# Antibody Fv variants against a Paenibacillus ankyrin repeat domain-containing protein

Target, an ankyrin repeat domain-containing protein from Paenibacillus: MCWGWTALHQAVDLSIDGTLQTGGSPGEEPVDILEYLLDRGADVHITDSKGSSPIDVAMSYKSEKIVQFLQEYRPVQPD

Starting Fv (heavy chain H: and light chain L:, each numbered sequentially): VH: QVQLQQSGPDVVRPGVSVKISCKGSGYNFTDHYMHWVKQSHAKSLEWIGVIVPKNNRTKYNQKFKGKAAITVDKSSSTAYLELARLTSEDSAIYYCASGEYGQSFEYWGQGTSVTVSS VL: DIVLTQSPATLSVTPGDSVSLSCRASQTIYNYLHWYQQKSHESPRLLIKYASTLESGIPSRFSGSGSGTDFTLSINSVETEDFGMYFCQQDYEYPFTFGAGTKLELK

Backbone model:
């Protein structure tokens, strides 16, 4: 496994592909694991060995929900 | 019809505290972060901080730590900005602003003028 | 803190002119740059989000471009209702910051 995927890359893939494999529709992709990782400092812009970010993975699936979530979500951490 | 309705203007003496309200309607209040922005003389805009209504987490601009306190009342869909120990430097218009997923200011309140007068 | 530098400070134009407003960030902010209009005695109004996405209800004569550190708001054929202040804002990292604004005024 030499792709350089972060946990966030994997979570994006599983959220979208898991929805498709279970017969779910666009807009039903869960964000809870993505929120968890982002709250803990995951970076949406880190690229894999092919230059793909977690956002690029979501774009390749054409998941508007996950692209919007990754782009827009800003965690607020306790001080 | 998203609306952020702010409380009316305040004229106060130095050293007093003021609490500004911002009531949100036309959207799910807990799905959006609530931000506060100060606009002082000559068009200057400064981000004060943010609250996440779901869990009451806050983040403040360092410049406003000790000056500003942001709270929410989820049952009334209302956010509050409290400003402590006011000085003339606190005279400004204060806006609440909201956006989905915690960023970009898609919706703005009408502004609340605070004037600190000796 | 990320500094946003807007230029020019004032832009005097005649209705029908096309104009460009500049916003430069002190470090890369990718596309996390938003544009607001503020008319006299009004709240700011979101025009463009994420550098280039036109907000719903905003006239198509407004457009945004750029990424990284250099961003541009363009108004094709300025109308009289467009006069006012224009601010850029970043939400790449806390604290969120605004530029000082560009005033668009009648020549």

None of these antibodies was made or assayed, so all structures and binding effects are predictions.

## Mutant 1

Serine in place of H:Tyr33 (CDR-H1) and alanine in place of H:Val50 (CDR-H2) made predicted binding far weaker. The tyrosine had hydrogen-bonded to the backbone of target Arg74 and packed against Arg74 and Val76, while the valine only grazed Val76. No reliable complex emerged, possibly because the smaller side chains left this surface unsupported.

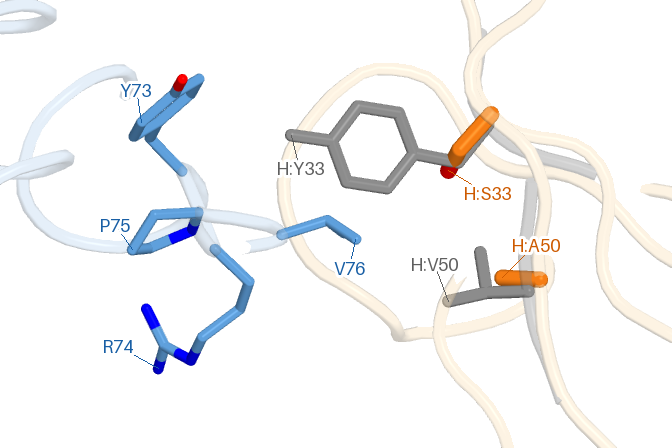
H:Ser33 and H:Ala50 superposed on the parent pose near target Tyr73 to Val76, with old side chains gray, new ones orange and target residues blue. In every panel, a dashed line is a polar contact in that particular model; the description keeps to bonds found in a majority of the models.

## Mutant 2

With lysine in place of H:Arg57 (CDR-H2) and leucine in place of L:Tyr32 (CDR-L1), predicted affinity decreased sharply. The arginine had rested on target Val76 and Pro78, and the tyrosine on His45, Gln71 and Arg74. Leucine could not reproduce the tyrosine's hydrogen bond to His45, but the mutant's pose was too uncertain to blame either swap.

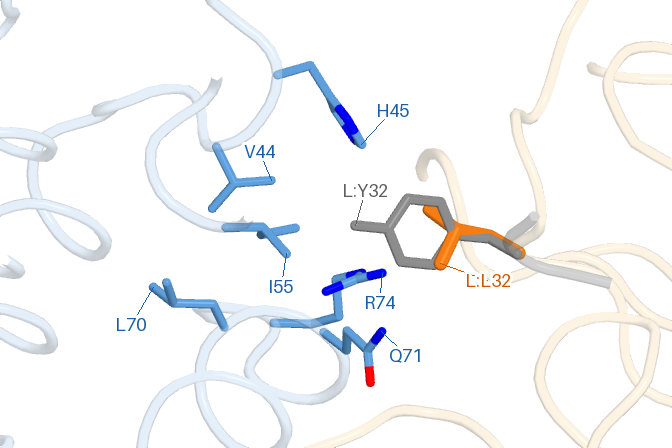
The L:Leu32 swap with nearby target residues, including His45, Gln71 and Arg74.

## Mutant 3

Lysine in place of L:Tyr30 (CDR-L1) and histidine in place of L:Tyr50 (CDR-L2) reduced predicted binding. The tyrosines had packed against target His45 and against Gln71 and Glu72, respectively. Losing their broad rings may have mattered, although no dependable pose was obtained.

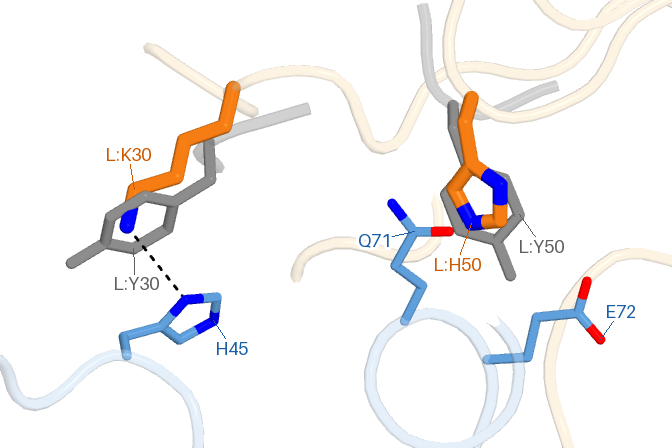
The L:Lys30 and L:His50 swaps with target His45, Gln71 and Glu72.

## Mutant 4

Phenylalanine in place of L:Tyr50 left predicted binding essentially unchanged. The ring still lay against target Gln71 and Glu72, suggesting that the hydroxyl was dispensable here. The starting Fv remained the parent sequence.

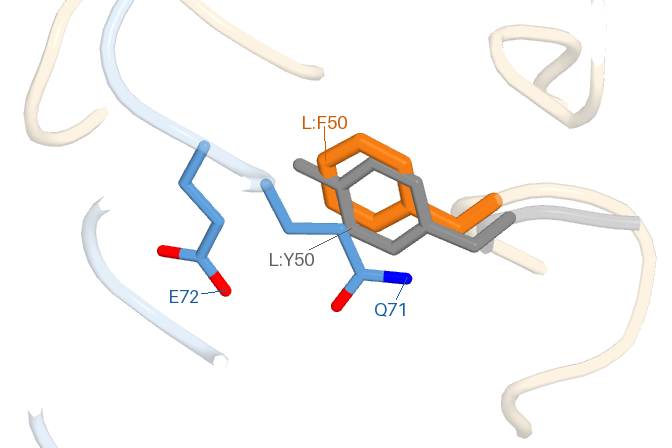
The L:Phe50 swap beside target Gln71 and Glu72.

## Mutant 5

Aspartate in place of L:Phe96 (CDR-L3) increased predicted affinity. The phenylalanine had made no stable target contact, whereas the carboxylate formed a salt bridge with target Arg74, a plausible source of the gain. H:Arg57 also paired with target Asp39, while L:Tyr32 lost its packing against Gln71 and Arg74. This mutant became the parent sequence.

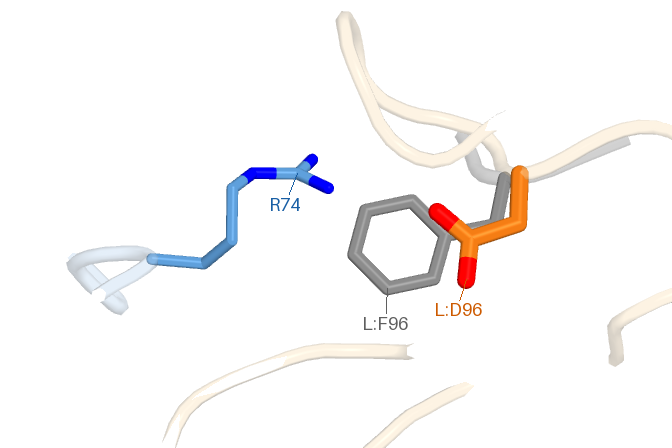
The L:Asp96 swap beside target Arg74.

## Mutant 6

Predicted binding was about the same with lysine in place of H:Thr58 (CDR-H2). Both residues only brushed the target's tail around Val76 and Gln77, and the added charge formed no salt bridge with Asp79. The swap was not kept.

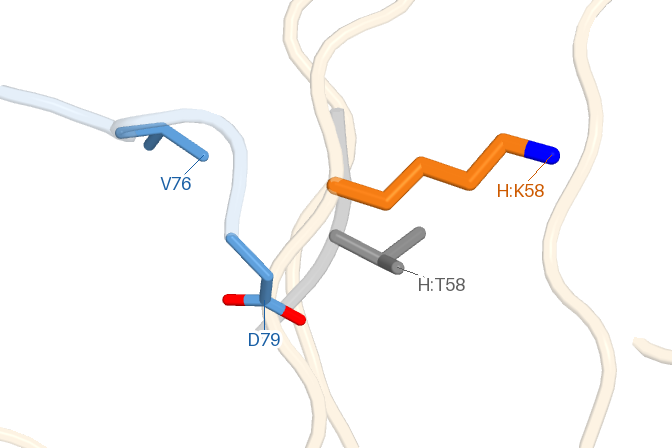
The H:Lys58 swap near target Val76 and Asp79.

## Mutant 7

Phenylalanine in place of H:Glu100 and asparagine in place of H:Gln103, both in CDR-H3, made predicted binding stronger. The glutamate had sat near the like-charged target Glu72, whereas the ring packed against helical Lys65, Gln68 and Phe69. The shorter H:Asn103 kept only marginal contact with Arg74. Elsewhere, H:Lys54 gained a salt bridge with target Glu35, and the light chain released His45. Exchanging repulsion for packing probably helped, though neither swap was tried alone. Both entered the parent sequence.

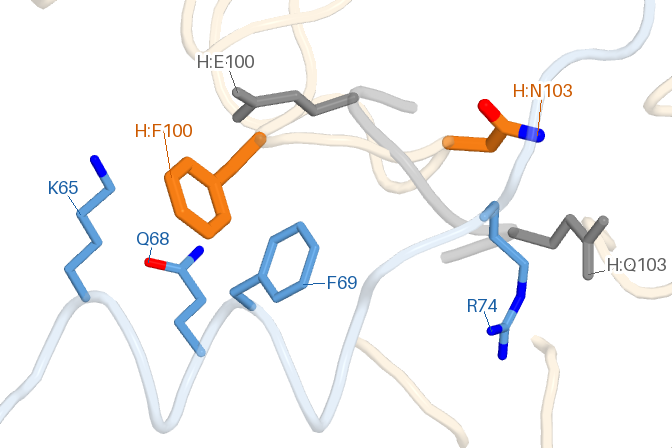
The H:Phe100 and H:Asn103 swaps with target Lys65, Gln68, Phe69 and Arg74.

## Mutant 8

Tyrosine in place of H:Asp31 and threonine in place of H:Tyr33, both in CDR-H1, greatly reduced predicted binding. Neither new residue held a stable target contact. The aspartate's salt bridge to target Lys65 and the original tyrosine's hold on Arg74 and Val76 disappeared, and H:Phe100 left Gln68 and Phe69, suggesting a wider disruption.

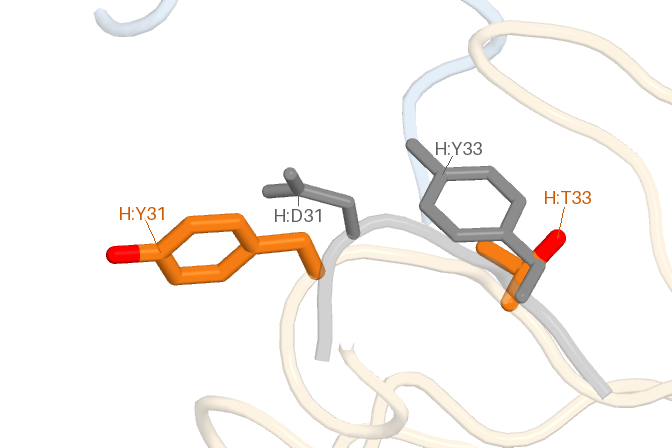
The H:Tyr31 and H:Thr33 swaps, with the parent superposed on the new pose and no target residue near enough to draw.

## Mutant 9

Arginine in place of H:Lys59 (CDR-H2) produced no appreciable change in predicted affinity. It preserved the salt bridge to target Asp79, packed against that residue and hydrogen-bonded to the Gln77 backbone. The extra contacts brought no evident benefit, and the parent sequence was retained.

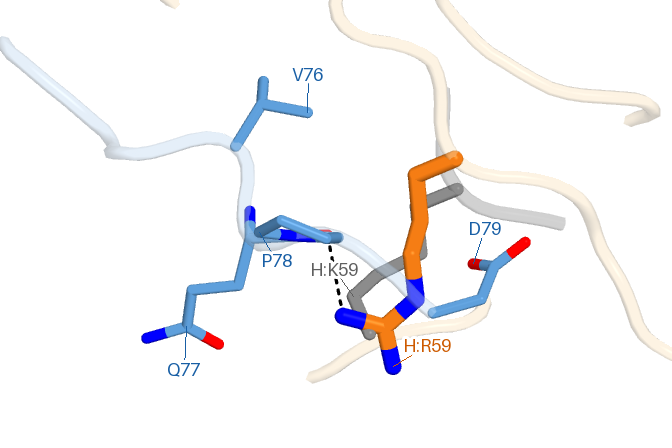
The H:Arg59 swap beside target Val76 to Asp79.

## Mutant 10

Predicted binding improved with leucine in place of H:Thr58 and tyrosine in place of H:Lys59. The lysine's salt bridge to target Asp79 was lost, and both new residues, like the threonine before, merely skimmed Val76, Gln77 and Asp79. The contacts did not explain the gain. Both swaps were carried forward.

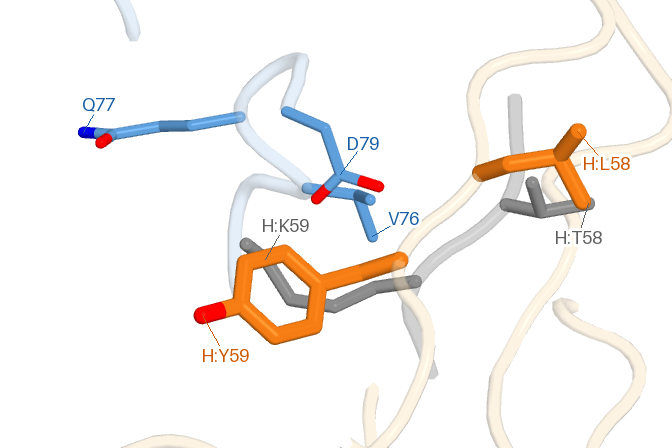
The H:Leu58 and H:Tyr59 swaps near target Val76, Gln77 and Asp79.

## Mutant 11

Histidine in place of H:Phe100 and aspartate in place of H:Glu106 (CDR-H3) weakened predicted binding. The smaller, more polar ring abandoned target Lys65, Gln68 and Phe69 and only grazed Glu72. Position 106 lost its faint contact with Gln68, and the bridge from H:Asp31 to target Lys65 broke. A looser hold on this helix was the likely cause.

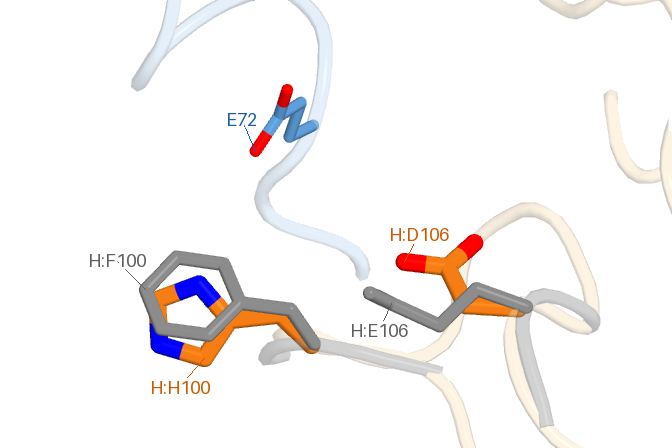
The H:His100 and H:Asp106 swaps near target Glu72, with the parent superposed on the new pose.

## Mutant 12

Asparagine in place of H:Gly102 (CDR-H3) decreased predicted affinity. Glycine had scarcely reached target Glu72 and Arg74, while asparagine hydrogen-bonded to the former and packed against the latter. These apparently favorable contacts did not account for the loss, and the swap was set aside.

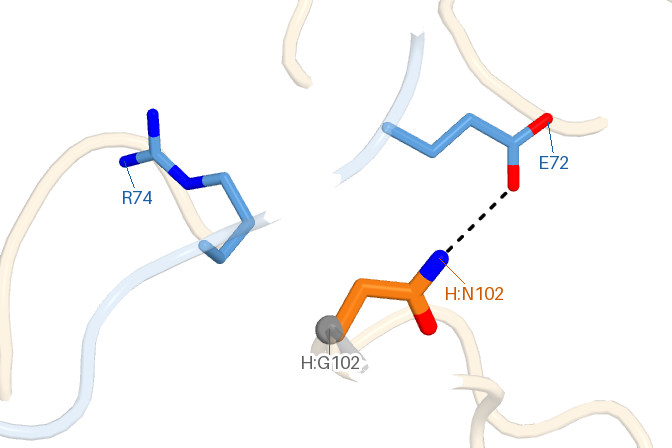
The H:Asn102 swap with target Glu72 and Arg74.

## Mutant 13

Predicted binding was much weaker with proline in place of H:Tyr33 and isoleucine in place of H:Val50. Both original residues had packed against target Val76, and the mutant gave no reliable pose. Proline could not supply the tyrosine's hydrogen bond to the Arg74 backbone and may have distorted the loop, though isoleucine's share was unresolved.

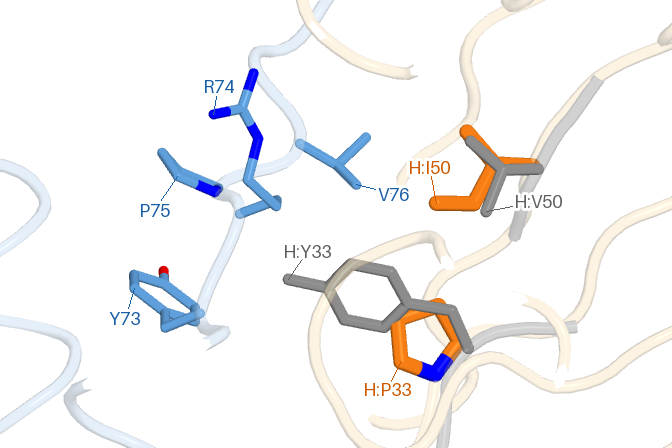
H:Pro33 and H:Ile50 superposed on the parent pose near target Tyr73 to Val76.

## Mutant 14

Phenylalanine in place of H:Arg57 reduced predicted binding. The ring kept the packing against target Val76 and added Pro78, so lost packing was not the explanation. Arginine's charge or hydrogen-bonding capacity may have suited this site near target Asp39 better.

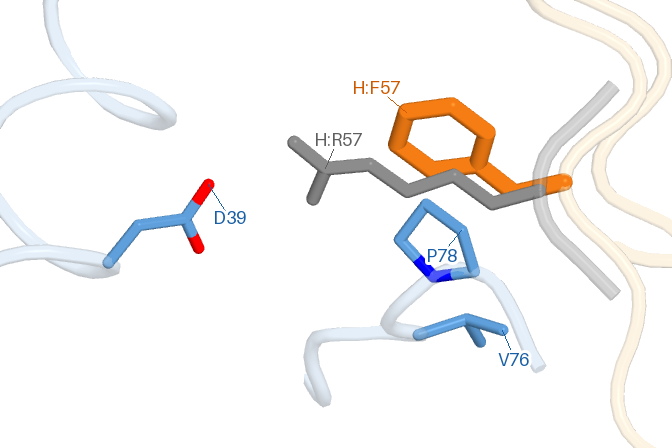
The H:Phe57 swap with target Asp39, Val76 and Pro78.

## Mutant 15

With asparagine in place of H:Gly102 and phenylalanine in place of L:Asp96, predicted affinity increased. The asparagine again engaged target Glu72 and Arg74, and H:Tyr59 now packed along Gln77, Pro78 and Asp79. L:Asp96 had by then lost stable target contact, and the restored phenylalanine made none either. Because mutant 12 differed only at L:96, the reversion made the difference when H:Asn102 was present, perhaps by removing an unpaired charge or improving packing within the Fv. Both swaps joined the parent sequence.

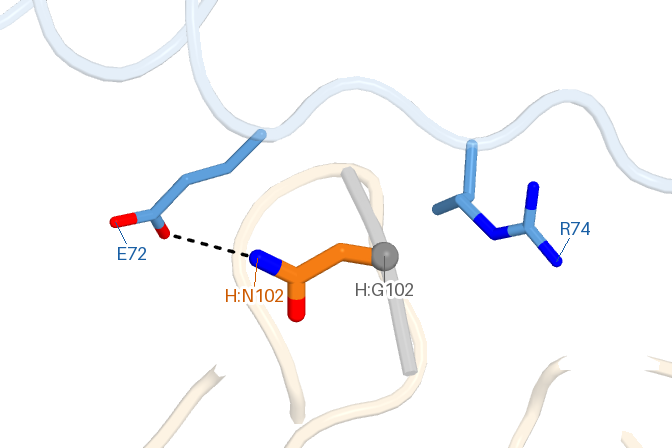
The H:Asn102 swap, in this mutant, beside target Glu72 and Arg74.

## Mutant 16

Tryptophan in place of H:Tyr33 and lysine in place of H:Tyr59 gave weaker predicted binding. The indole packed against target Tyr73 and Val76 but lost both the hydrogen bond and the packing with Arg74. Lysine regained the Asp79 salt bridge at the expense of packing along Gln77 to Asp79. Either loss could have contributed.

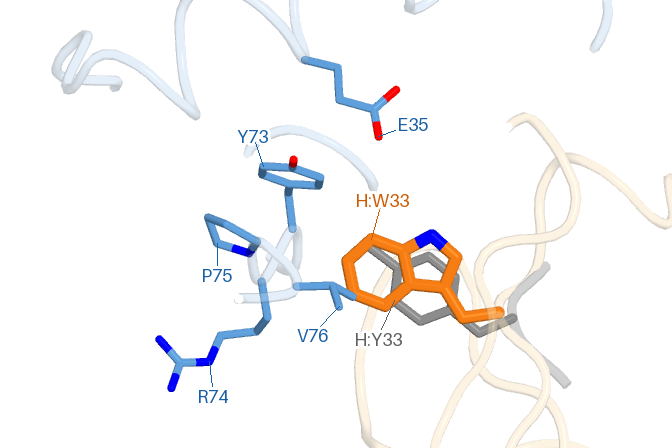
The H:Trp33 swap with target Glu35 and Tyr73 to Val76.

## Mutant 17

Leucine in place of H:Asp31 and leucine in place of H:Phe100 lowered predicted affinity severely. The complex could not be modelled with confidence. Removing both the charge paired with target Lys65 and the ring against Lys65, Gln68 and Phe69 probably left that helix poorly held.

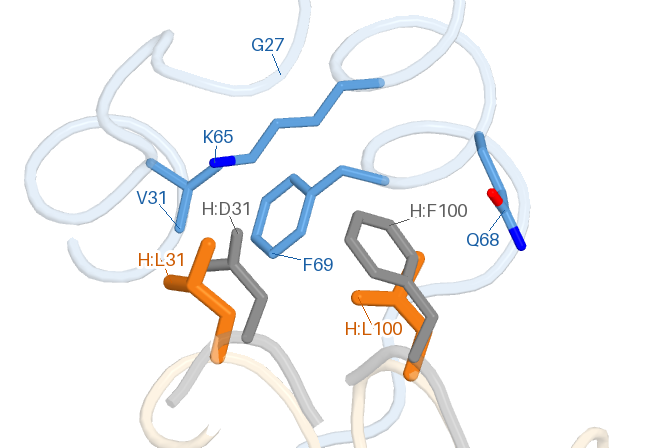
H:Leu31 and H:Leu100 superposed on the parent pose near target Val31, Lys65, Gln68 and Phe69.

## Mutant 18

Aspartate in place of H:Tyr59 and serine in place of L:Asp91 (CDR-L3) greatly weakened predicted binding. L:Asp91 had held target Arg74 through a salt bridge and a backbone hydrogen bond, and serine lacked the charge. H:Asp59 exchanged the ring along Gln77 to Asp79 for a carboxylate that might repel target Asp79. No trustworthy pose was available to test either explanation.

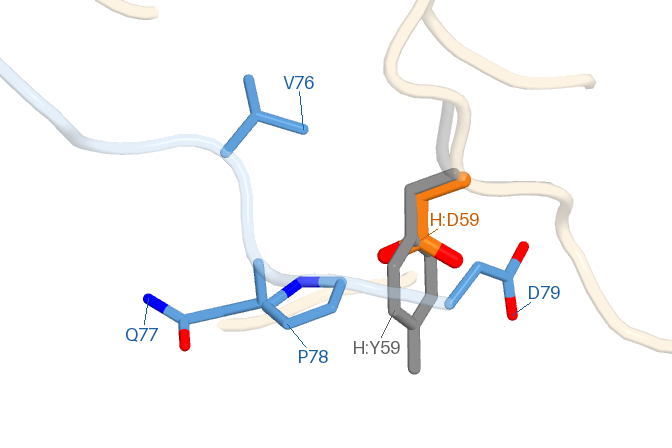
H:Asp59 superposed on the parent pose near target Val76 to Asp79.

## Best design and target preferences

Mutant 15 was the best design, with a confidently modelled interface and far stronger predicted binding than the starting Fv. It carried H:Leu58, H:Tyr59, H:Phe100, H:Asn102 and H:Asn103 with the original light chain.

Final sequence: VH: QVQLQQSGPDVVRPGVSVKISCKGSGYNFTDHYMHWVKQSHAKSLEWIGVIVPKNNRLYYNQKFKGKAAITVDKSSSTAYLELARLTSEDSAIYYCASGFYNNSFEYWGQGTSVTVSS VL: DIVLTQSPATLSVTPGDSVSLSCRASQTIYNYLHWYQQKSHESPRLLIKYASTLESGIPSRFSGSGSGTDFTLSINSVETEDFGMYFCQQDYEYPFTFGAGTKLELK

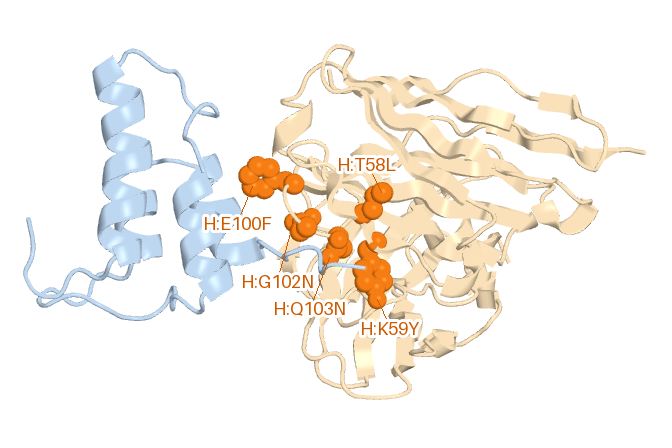
The final complex, with the target pale blue, the Fv pale orange and side chains that differ from the start as orange spheres.

The predictions favored a binder that surrounded target Arg74 and Val76. Tyrosine at H:33 supplied both packing and a backbone hydrogen bond, L:Asp91 paired with the arginine's charge, and H:Val50 and H:Val52 lay against Val76. Along the target's tail, the preferred design had arginine at H:57 and an aromatic ring at H:59, with framework H:Lys65 neutralizing Asp79.

On the target's helices, the models favored phenylalanine at H:100 against Lys65, Gln68 and Phe69, beside H:Tyr101. Complementary charges accompanied it: H:Asp31 for Lys65, H:Lys54 for Glu35 and L:Lys49 for Glu72. Either tyrosine or phenylalanine served at L:50, while asparagine at H:102 was favored with L:Phe96 but not with L:Asp96.

The predictions argued against replacing H:Tyr33, H:Asp31, H:Phe100 or L:Asp91, although these were only changed in paired swaps. They also disfavored phenylalanine at H:57 and designs with an acidic residue at H:100 or H:59, near target Glu72 or Asp79.